Designing a minibinder for a bacterial four-helix bundle

A tyrosine stands out on one helix of our target, a bacterial four-helix bundle protein, with its aromatic ring flanked by glutamate and arginine. The site continues across to the last helix, where isoleucines and a lysine lie near the end of the chain.

Target sequence: MTLPNTPEAKVIRNQITKSGTSVEANYREGNRARSKADFKNKIKICESEASETQYWLEVIVEANWLSREKVKPEHGECSELRAIFTSIGKKF

Starting binder, 92 residues: QSALEDLIDYVLEGNDRIANASASSSERIKADALAIDVLLSFENGDDREGRREVRRAIRAYRRMLRRARRSGDRELAADVRRAIRILRRLLR

The two are predicted to dock like this:
């Protein structure tokens, strides 16, 4: 995803990278969980980070840096991930 | 060995697939998380929900398979075909 090279856009790009990489890191740790409670906690973190990524995508659209159409695929992926992680969490 | 046991084995191999994948992390995580959702539904005796989730998981893996074929990633394509075959058996 390409954003302008302004200080404001840089901050948002860093936040999206942080929350996106945190989803992956916590999911991997969840797969190596030492207990069911540990796995459940890692999945809750994954859900929260996907929600944060989705929020920043909405900010990008409100700032008019990218069109809603360009952001929609990633925003939809975040929604799907949130739903899946919620479903997993409810089954524990 | 039953289809559910094969799915358990596939999921337990998850870290190796992530480490070796050329696919995007979120696409792989989404598909593998859906497979975990399937396992939990069948473990809980909710066969209807499990079958619904199997269909969703197959769609996610098919998307990965199409991308793997376009990029010539034979290892990813073979891995994903294996997941799809296991999941189809759960619908029978």
């Amino acid at each position: 995803m390409t954003l302008p090279n302004t200080p404001e856009a840089k901050v948002i790009r860093n936040q999206i990278t942080k929350s996106g990489t945190s989803v992956e890191a916590n999911y991997r740790e969840g797969n190596r969980a030492r207990s069911k409670a540990d796995f459940k906690n890692k999945i809750k973190i994954c859900e929260s980070e996907a929600s944060e990524t989705q929020y920043w995508l909405e900010v990008i659209v409100e700032a008019n840096w990218l069109s809603r159409e360009k952001v929609k695929p990633e925003h939809g992926e975040c929604s799907e991930l949130r739903a899946i992680f919620t479903s997993i969490g409810k089954k524990f | 060995q039953s289809a559910l046991e094969d799915l358990i084995d596939y999921v337990l191999e998850g870290n190796d697939r992530i480490a070796n994948a050329s696919a995007s992390s979120s696409e792989r995580i989404k598909a593998d998380a859906l497979a975990i959702d399937v396992l939990l539904s069948f473990e809980n005796g909710d066969d209807r929900e499990g079958r619904r989730e199997v269909r969703r998981a197959i769609r996610a893996y098919r998307r990965m398979l199409r991308r793997a074929r376009r990029s010539g990633d034979r290892e990813l394509a073979a891995d994903v075909r294996r997941a799809i075959r296991i999941l189809r058996r759960l619908l029978r």

Every effect reported here rests on a computer model's assessment of a predicted structure, so neither structures nor outcomes are measured. The binder's second helix supplies most of the starting interface, from target Tyr27 to target Lys91. Each mutant is made from the best binder so far, the parent, and compared with it.

1. Does Asp37 to Gly improve, impair or maintain binding? Prediction: likely impairs. On the binder's second helix, Asp37 hydrogen-bonds to target Ser87, packs against Ile88 and forms a salt bridge with Lys91. Glycine has no side chain to do any of this and may loosen the helix. The mutant has no reliable pose, and the parent stays.

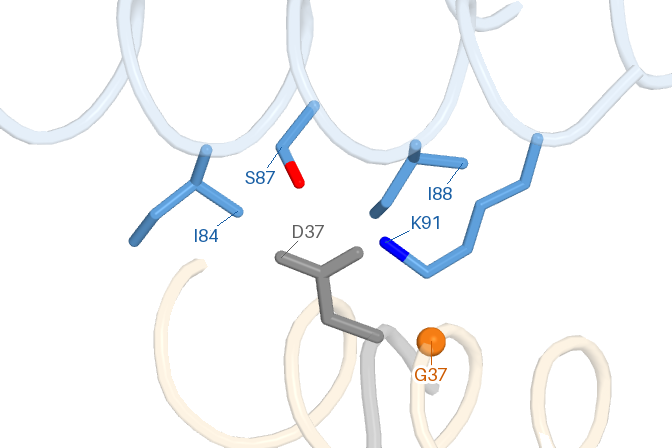
Asp37 to Gly near target Ser87, Ile88 and Lys91, with the old side chain gray, the new one orange and target residues blue. Only one of the repeated predictions is pictured each time, with dashes for its possible hydrogen bonds; only those that persist from model to model count as bonds in the text.

2. Do Asn15 to Ala, Glu27 to Met and Glu53 to Asp cost us any binding? Prediction: yes, some is lost. Binder Asn15 grazes target Arg28, Asn31 and Arg32, binder Glu27 makes no steady contact, and binder Glu53 pairs with target Lys91. The shorter aspartate may fall short of that lysine, but the mutant's placement is uncertain and the mutations are inseparable.

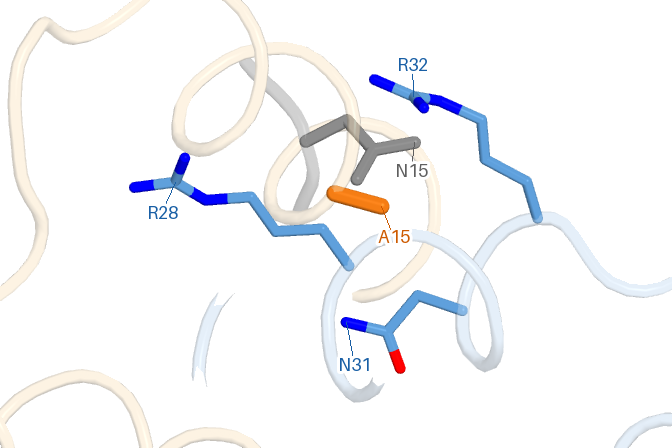
Asn15 to Ala beside target Arg28, Asn31 and Arg32.

3. Do Ile29 to Leu, Asp32 to Ser and Leu40 to Phe raise, lower or preserve binding? Prediction: they lower it. Along the second helix, Ile29 rests on target Glu24 and Tyr27, Asp32 brushes that tyrosine, and Leu40 meets target Lys91 and Phe92. Both packing positions stay hydrophobic, so shape may matter, though no dependable pose confirms it.

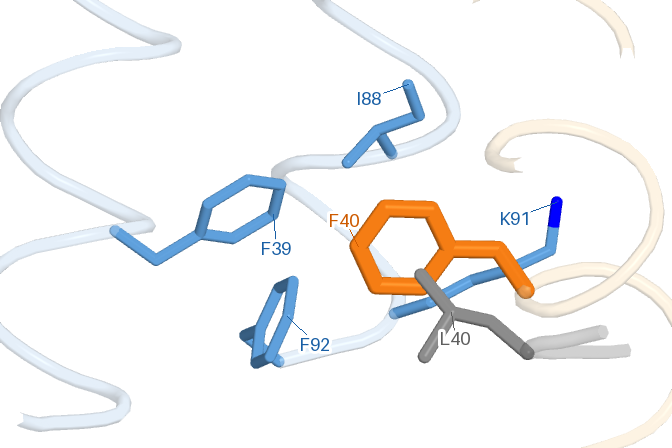
Leu40 to Phe, overlaid on the parent's pose, near target Phe39, Ile88, Lys91 and Phe92.

4. Is Asp37 to Leu likely to improve, impair or maintain binding? Prediction: likely improves. Leucine gives up the hydrogen bond and salt bridge and instead packs against target Ser87, Ile88 and Lys91. Isoleucine and the carbon stem of lysine offer a greasy surface, which probably suits leucine better than a charge that is costly to strip of water. This mutant becomes the parent.

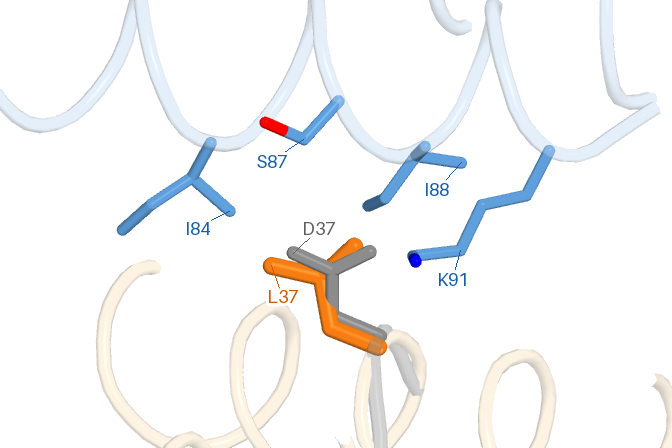
Asp37 to Leu among target Ile84, Ser87, Ile88 and Lys91.

5. Is there a cost to Asn15 to Leu, Leu37 to Asp and Arg69 to Glu? Prediction: yes, a large loss of binding. The model cannot settle on a pose. Restoring aspartate undoes the previous gain around target Ile88, a plausible contributor. However, Asn15 also packs on target Asn31 in the parent, and even Arg69, without steady contacts, cannot be cleared.

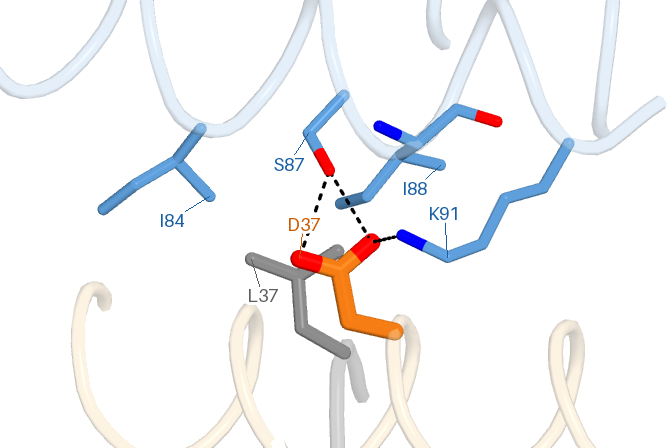
Leu37 to Asp facing target Ser87, Ile88 and Lys91.

6. Do Ile18 to Leu and Ala19 to Val raise, lower or preserve binding? Prediction: they lower it. On the first helix, Ile18 packs against target Tyr27 and Arg28, with a backbone hydrogen bond to the latter, while Ala19 skims that arginine. Altered branching might spoil the fit, but the mutant's position is too doubtful to tell.

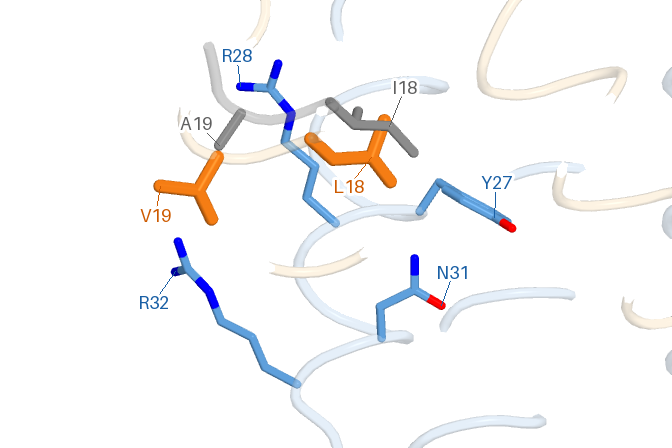
Ile18 to Leu and Ala19 to Val near target Tyr27 and Arg28.

7. Should Ala3 to Pro, Ile8 to Ala and Arg67 to Lys improve, impair or maintain binding? Prediction: likely improves. None of these positions, on the first and third helices, steadily touches the target before or after. Binder Ile18 gains packing on target Glu24, perhaps through a small shift, but the contacts do not really explain the result. All three mutations carry forward.

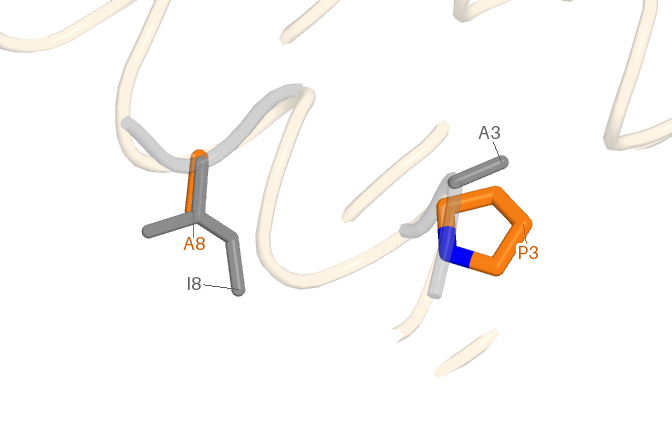
Ala3 to Pro and Ile8 to Ala, with no target residue close enough to draw.

8. Do Leu37 to Asp and Ser41 to Tyr cost us anything? Prediction: yes, much binding is lost. Leu37 packs on target Lys91 and its neighbors, and Ser41, one turn along, hydrogen-bonds to the same lysine. A charge and a bulky ring could disrupt both interactions, and no convincing pose emerges.

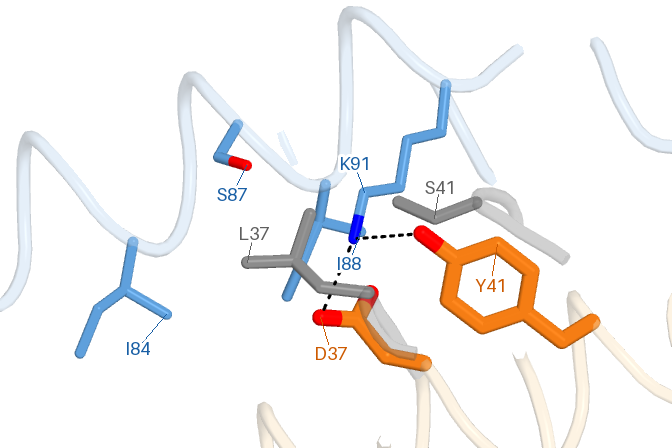
Leu37 to Asp and Ser41 to Tyr near target Ser87, Ile88 and Lys91.

9. Where do Ile29 to Lys and Leu37 to Met take binding: up, down or nowhere? Prediction: far down. In this parent, Ile29 reaches target Phe85 as well as Glu24 and Tyr27. Lysine puts a charge by those rings, while flexible methionine may cover target Ile88 less snugly than leucine. With the placement unresolved, either could be responsible.

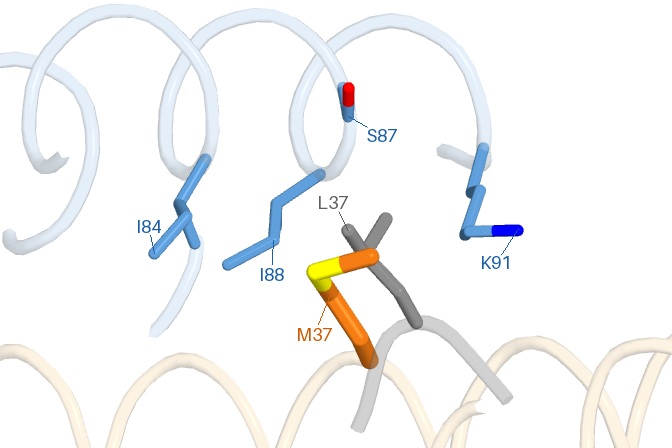
Leu37 to Met beside target Ile84, Ser87, Ile88 and Lys91.

10. Do Asn15 to Leu and Leu37 to Gly improve, impair or maintain binding? Prediction: likely impairs, severely. Asn15 now hydrogen-bonds to target Asn31 and the backbone of Arg28, which a leucine side chain cannot do. Glycine also removes the packing on target Ile88. The mutant finds no trustworthy pose, possibly because both patches suffer.

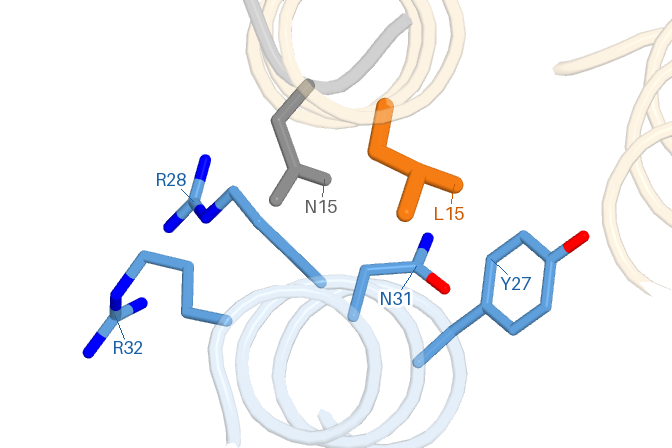
Asn15 to Leu near target Tyr27, Arg28, Asn31 and Arg32.

11. Do we pay for Ile29 to Thr and Glu43 to Gln? Prediction: yes, with a steep loss of binding. Threonine is smaller and more polar than the isoleucine lying against target Tyr27 and Phe85. Glutamine lacks the charge that pairs Glu43 with target Lys36. Either could matter, and the model cannot place the mutant with confidence.

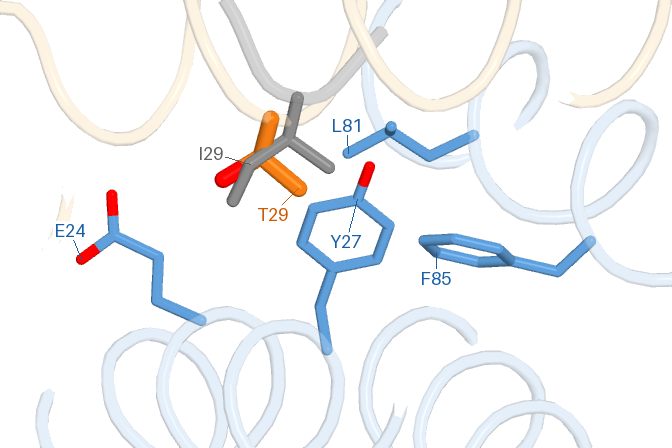
Ile29 to Thr among target Glu24, Tyr27, Leu81 and Phe85.

12. Do Ile18 to Leu and Glu53 to Asp raise, lower or preserve binding? Prediction: they lower it. Leu18 keeps target Tyr27 and Arg28 and adds a backbone hydrogen bond to the arginine, but loses Glu24. On the third helix, Asp53 drops the salt bridge to target Lys91, presumably because it is one carbon shorter. Which loss matters more remains open.

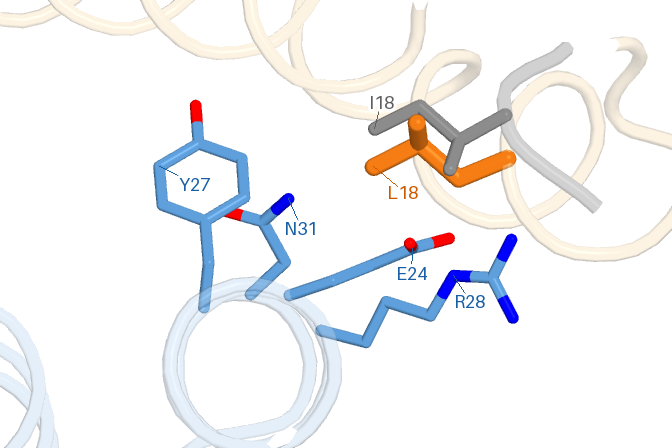
Ile18 to Leu beside target Glu24, Tyr27 and Arg28.

13. Would Ser25 to Gly improve, impair or maintain binding? Prediction: likely impairs. Early in the second helix, serine packs against and hydrogen-bonds to target Glu24, while glycine makes no steady contact. Binder Ile18 gains a backbone hydrogen bond to target Arg28 but slips off Glu24 and Tyr27, and binder Glu43 loses target Lys36. The small hydroxyl seems to help seat the whole binder.

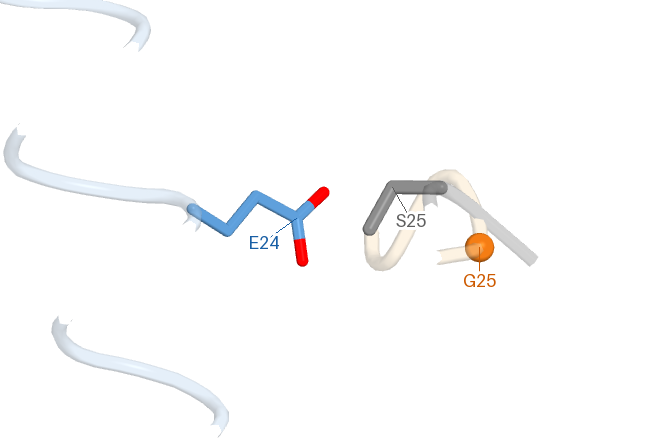
Ser25 to Gly next to target Glu24.

14. Do Leu12 to Val and Asn15 to Leu cost us binding? Prediction: yes, a great deal. Leu12 only grazes target Asn31, whereas Asn15 hydrogen-bonds to it and to the Arg28 backbone. Losing the amide is the more obvious explanation, but there is no firm pose, and valine's poorer helix propensity could contribute.

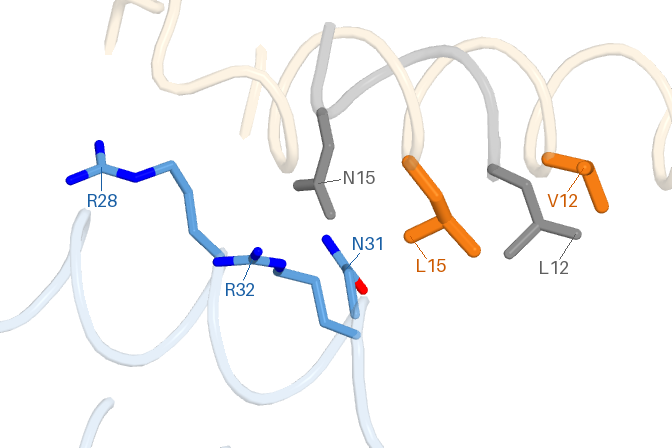
Asn15 to Leu and Leu12 to Val near target Arg28, Asn31 and Arg32.

15. Will Ala33 to Lys and Leu37 to Gln raise, lower or preserve binding? Prediction: they lower it sharply. Ala33 lightly touches target Tyr27, Ile84, Phe85 and Ile88, surroundings that probably leave little room for a long, charged lysine. Glutamine makes the neighboring leucine patch polar. The mutant's pose is unreliable, so we cannot divide the blame.

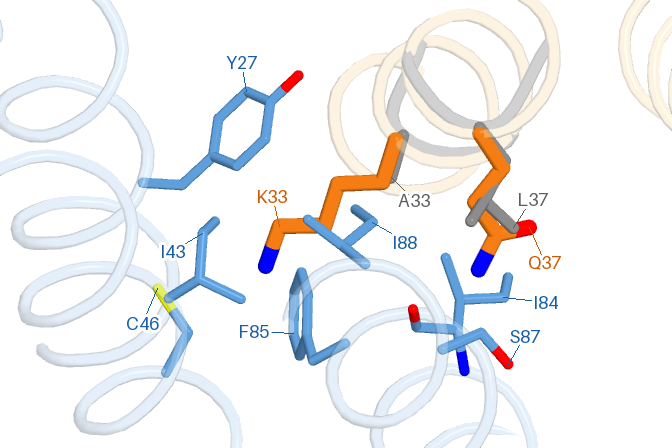
Ala33 to Lys and Leu37 to Gln, overlaid on the parent's pose, near target Tyr27, Ile84, Phe85 and Ile88.

16. Does Ala19 to Pro improve, impair or maintain binding? Prediction: likely impairs, heavily. Alanine's faint contact with target Arg28 disappears. Binder Ile18 also loses target Glu24 and Tyr27, and binder Ile29 loses target Phe85. Proline cannot donate a backbone hydrogen bond, so it probably distorts the first helix and displaces nearby packing.

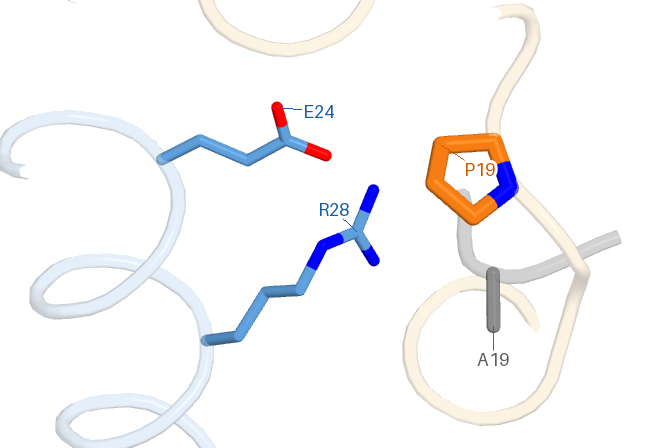
Ala19 to Pro near target Glu24 and Arg28.

17. Does Glu49 to Trp cost us anything? Prediction: yes, binding falls a long way. From the third helix, Glu49 only just reaches target Lys91, and tryptophan makes no steady contact. Binder Ser41 and Glu53 both lose their bonds to that lysine, suggesting that the added bulk or missing negative charge unsettles the network around it.

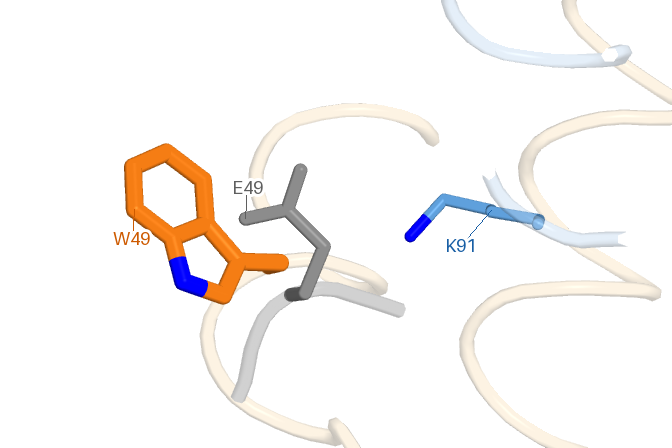
Glu49 to Trp near target Lys91.

18. Do Ile36 to Trp and Leu76 to Phe raise, lower or preserve binding? Prediction: they raise it greatly. On the second helix, Trp36 keeps isoleucine's packing on target Tyr27 and Phe39 and adds a hydrogen bond to Asn31. An indole offers both a broad aromatic face and a donor, a plausible match. Position 76, on the fourth helix, has no steady target contact either way, but could act through the fold. The pair carries forward with shared credit.

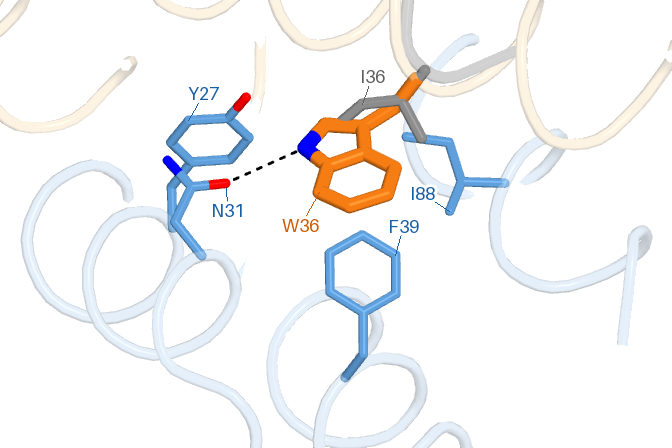
Ile36 to Trp among target Tyr27, Asn31, Phe39 and Ile88.

19. Should Asn15 to Trp improve, impair or maintain binding? Prediction: likely impairs, by a wide margin. Trp15 packs on target Tyr27 and Arg28 but loses the hydrogen bonds to Arg28 and Asn31. Binder Ile18 comes off target Arg28, and binder Trp36 off target Tyr27. Binder Asp16, Asp32 and Leu40 gain contacts with target Arg32, Tyr27 and Ile88, respectively, yet these apparently cannot replace the asparagine's polar fit.

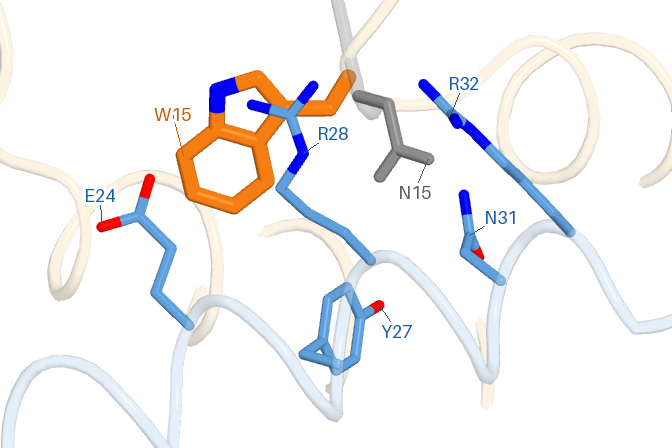
Asn15 to Trp near target Tyr27, Arg28, Asn31 and Arg32.

The best design overall is mutant 18, with a confidently modelled interface and predicted binding far better than the start. It carries Ala3 to Pro, Ile8 to Ala, Ile36 to Trp, Asp37 to Leu, Arg67 to Lys and Leu76 to Phe.

Final sequence: QSPLEDLADYVLEGNDRIANASASSSERIKADALAWLVLLSFENGDDREGRREVRRAIRAYRRMLRKARRSGDREFAADVRRAIRILRRLLR

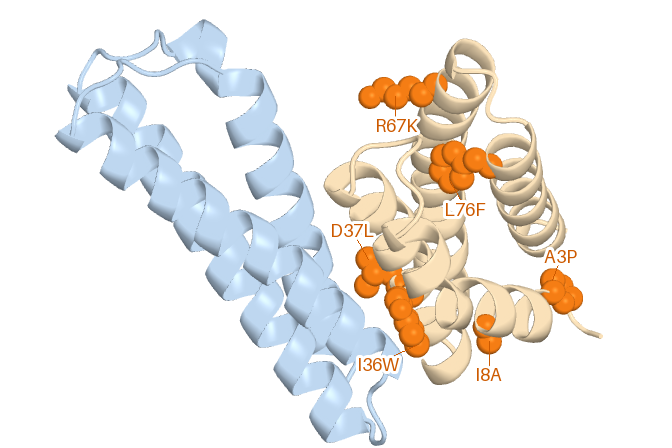
The final complex, with the target pale blue, the binder pale orange and side chains that differ from the start as orange spheres.

For this target, the predictions favor a hydrophobic stripe along the binder's second helix. Ile29 meets target Tyr27 and Phe85, Trp36 meets Tyr27 and Phe39, Leu34 and Leu37 cover Ile84, with Leu37 also on Ile88, and Leu40 reaches Phe92. Ile18 adds packing on target Tyr27 from the first helix. Leucine at 37 is the only gain isolated by a single mutation.

Around that stripe, they favor compact or charged polar side chains: Asn15 for target Arg28 and Asn31, Ser25 for target Glu24, and Ser41 with the acidic Glu49 and Glu53 around target Lys91. The modelled interface also pairs binder Lys30 with target Glu77 and Glu80, and binder Glu43 with target Lys36.

The predictions argue against glycine at binder position 25 or 37, aspartate at 37, proline at 19 and tryptophan at 15 or 49. More tentatively, since the mutations came in groups, they discourage polar residues at 29, a long charged side chain at 33 and a shorter acid at 53.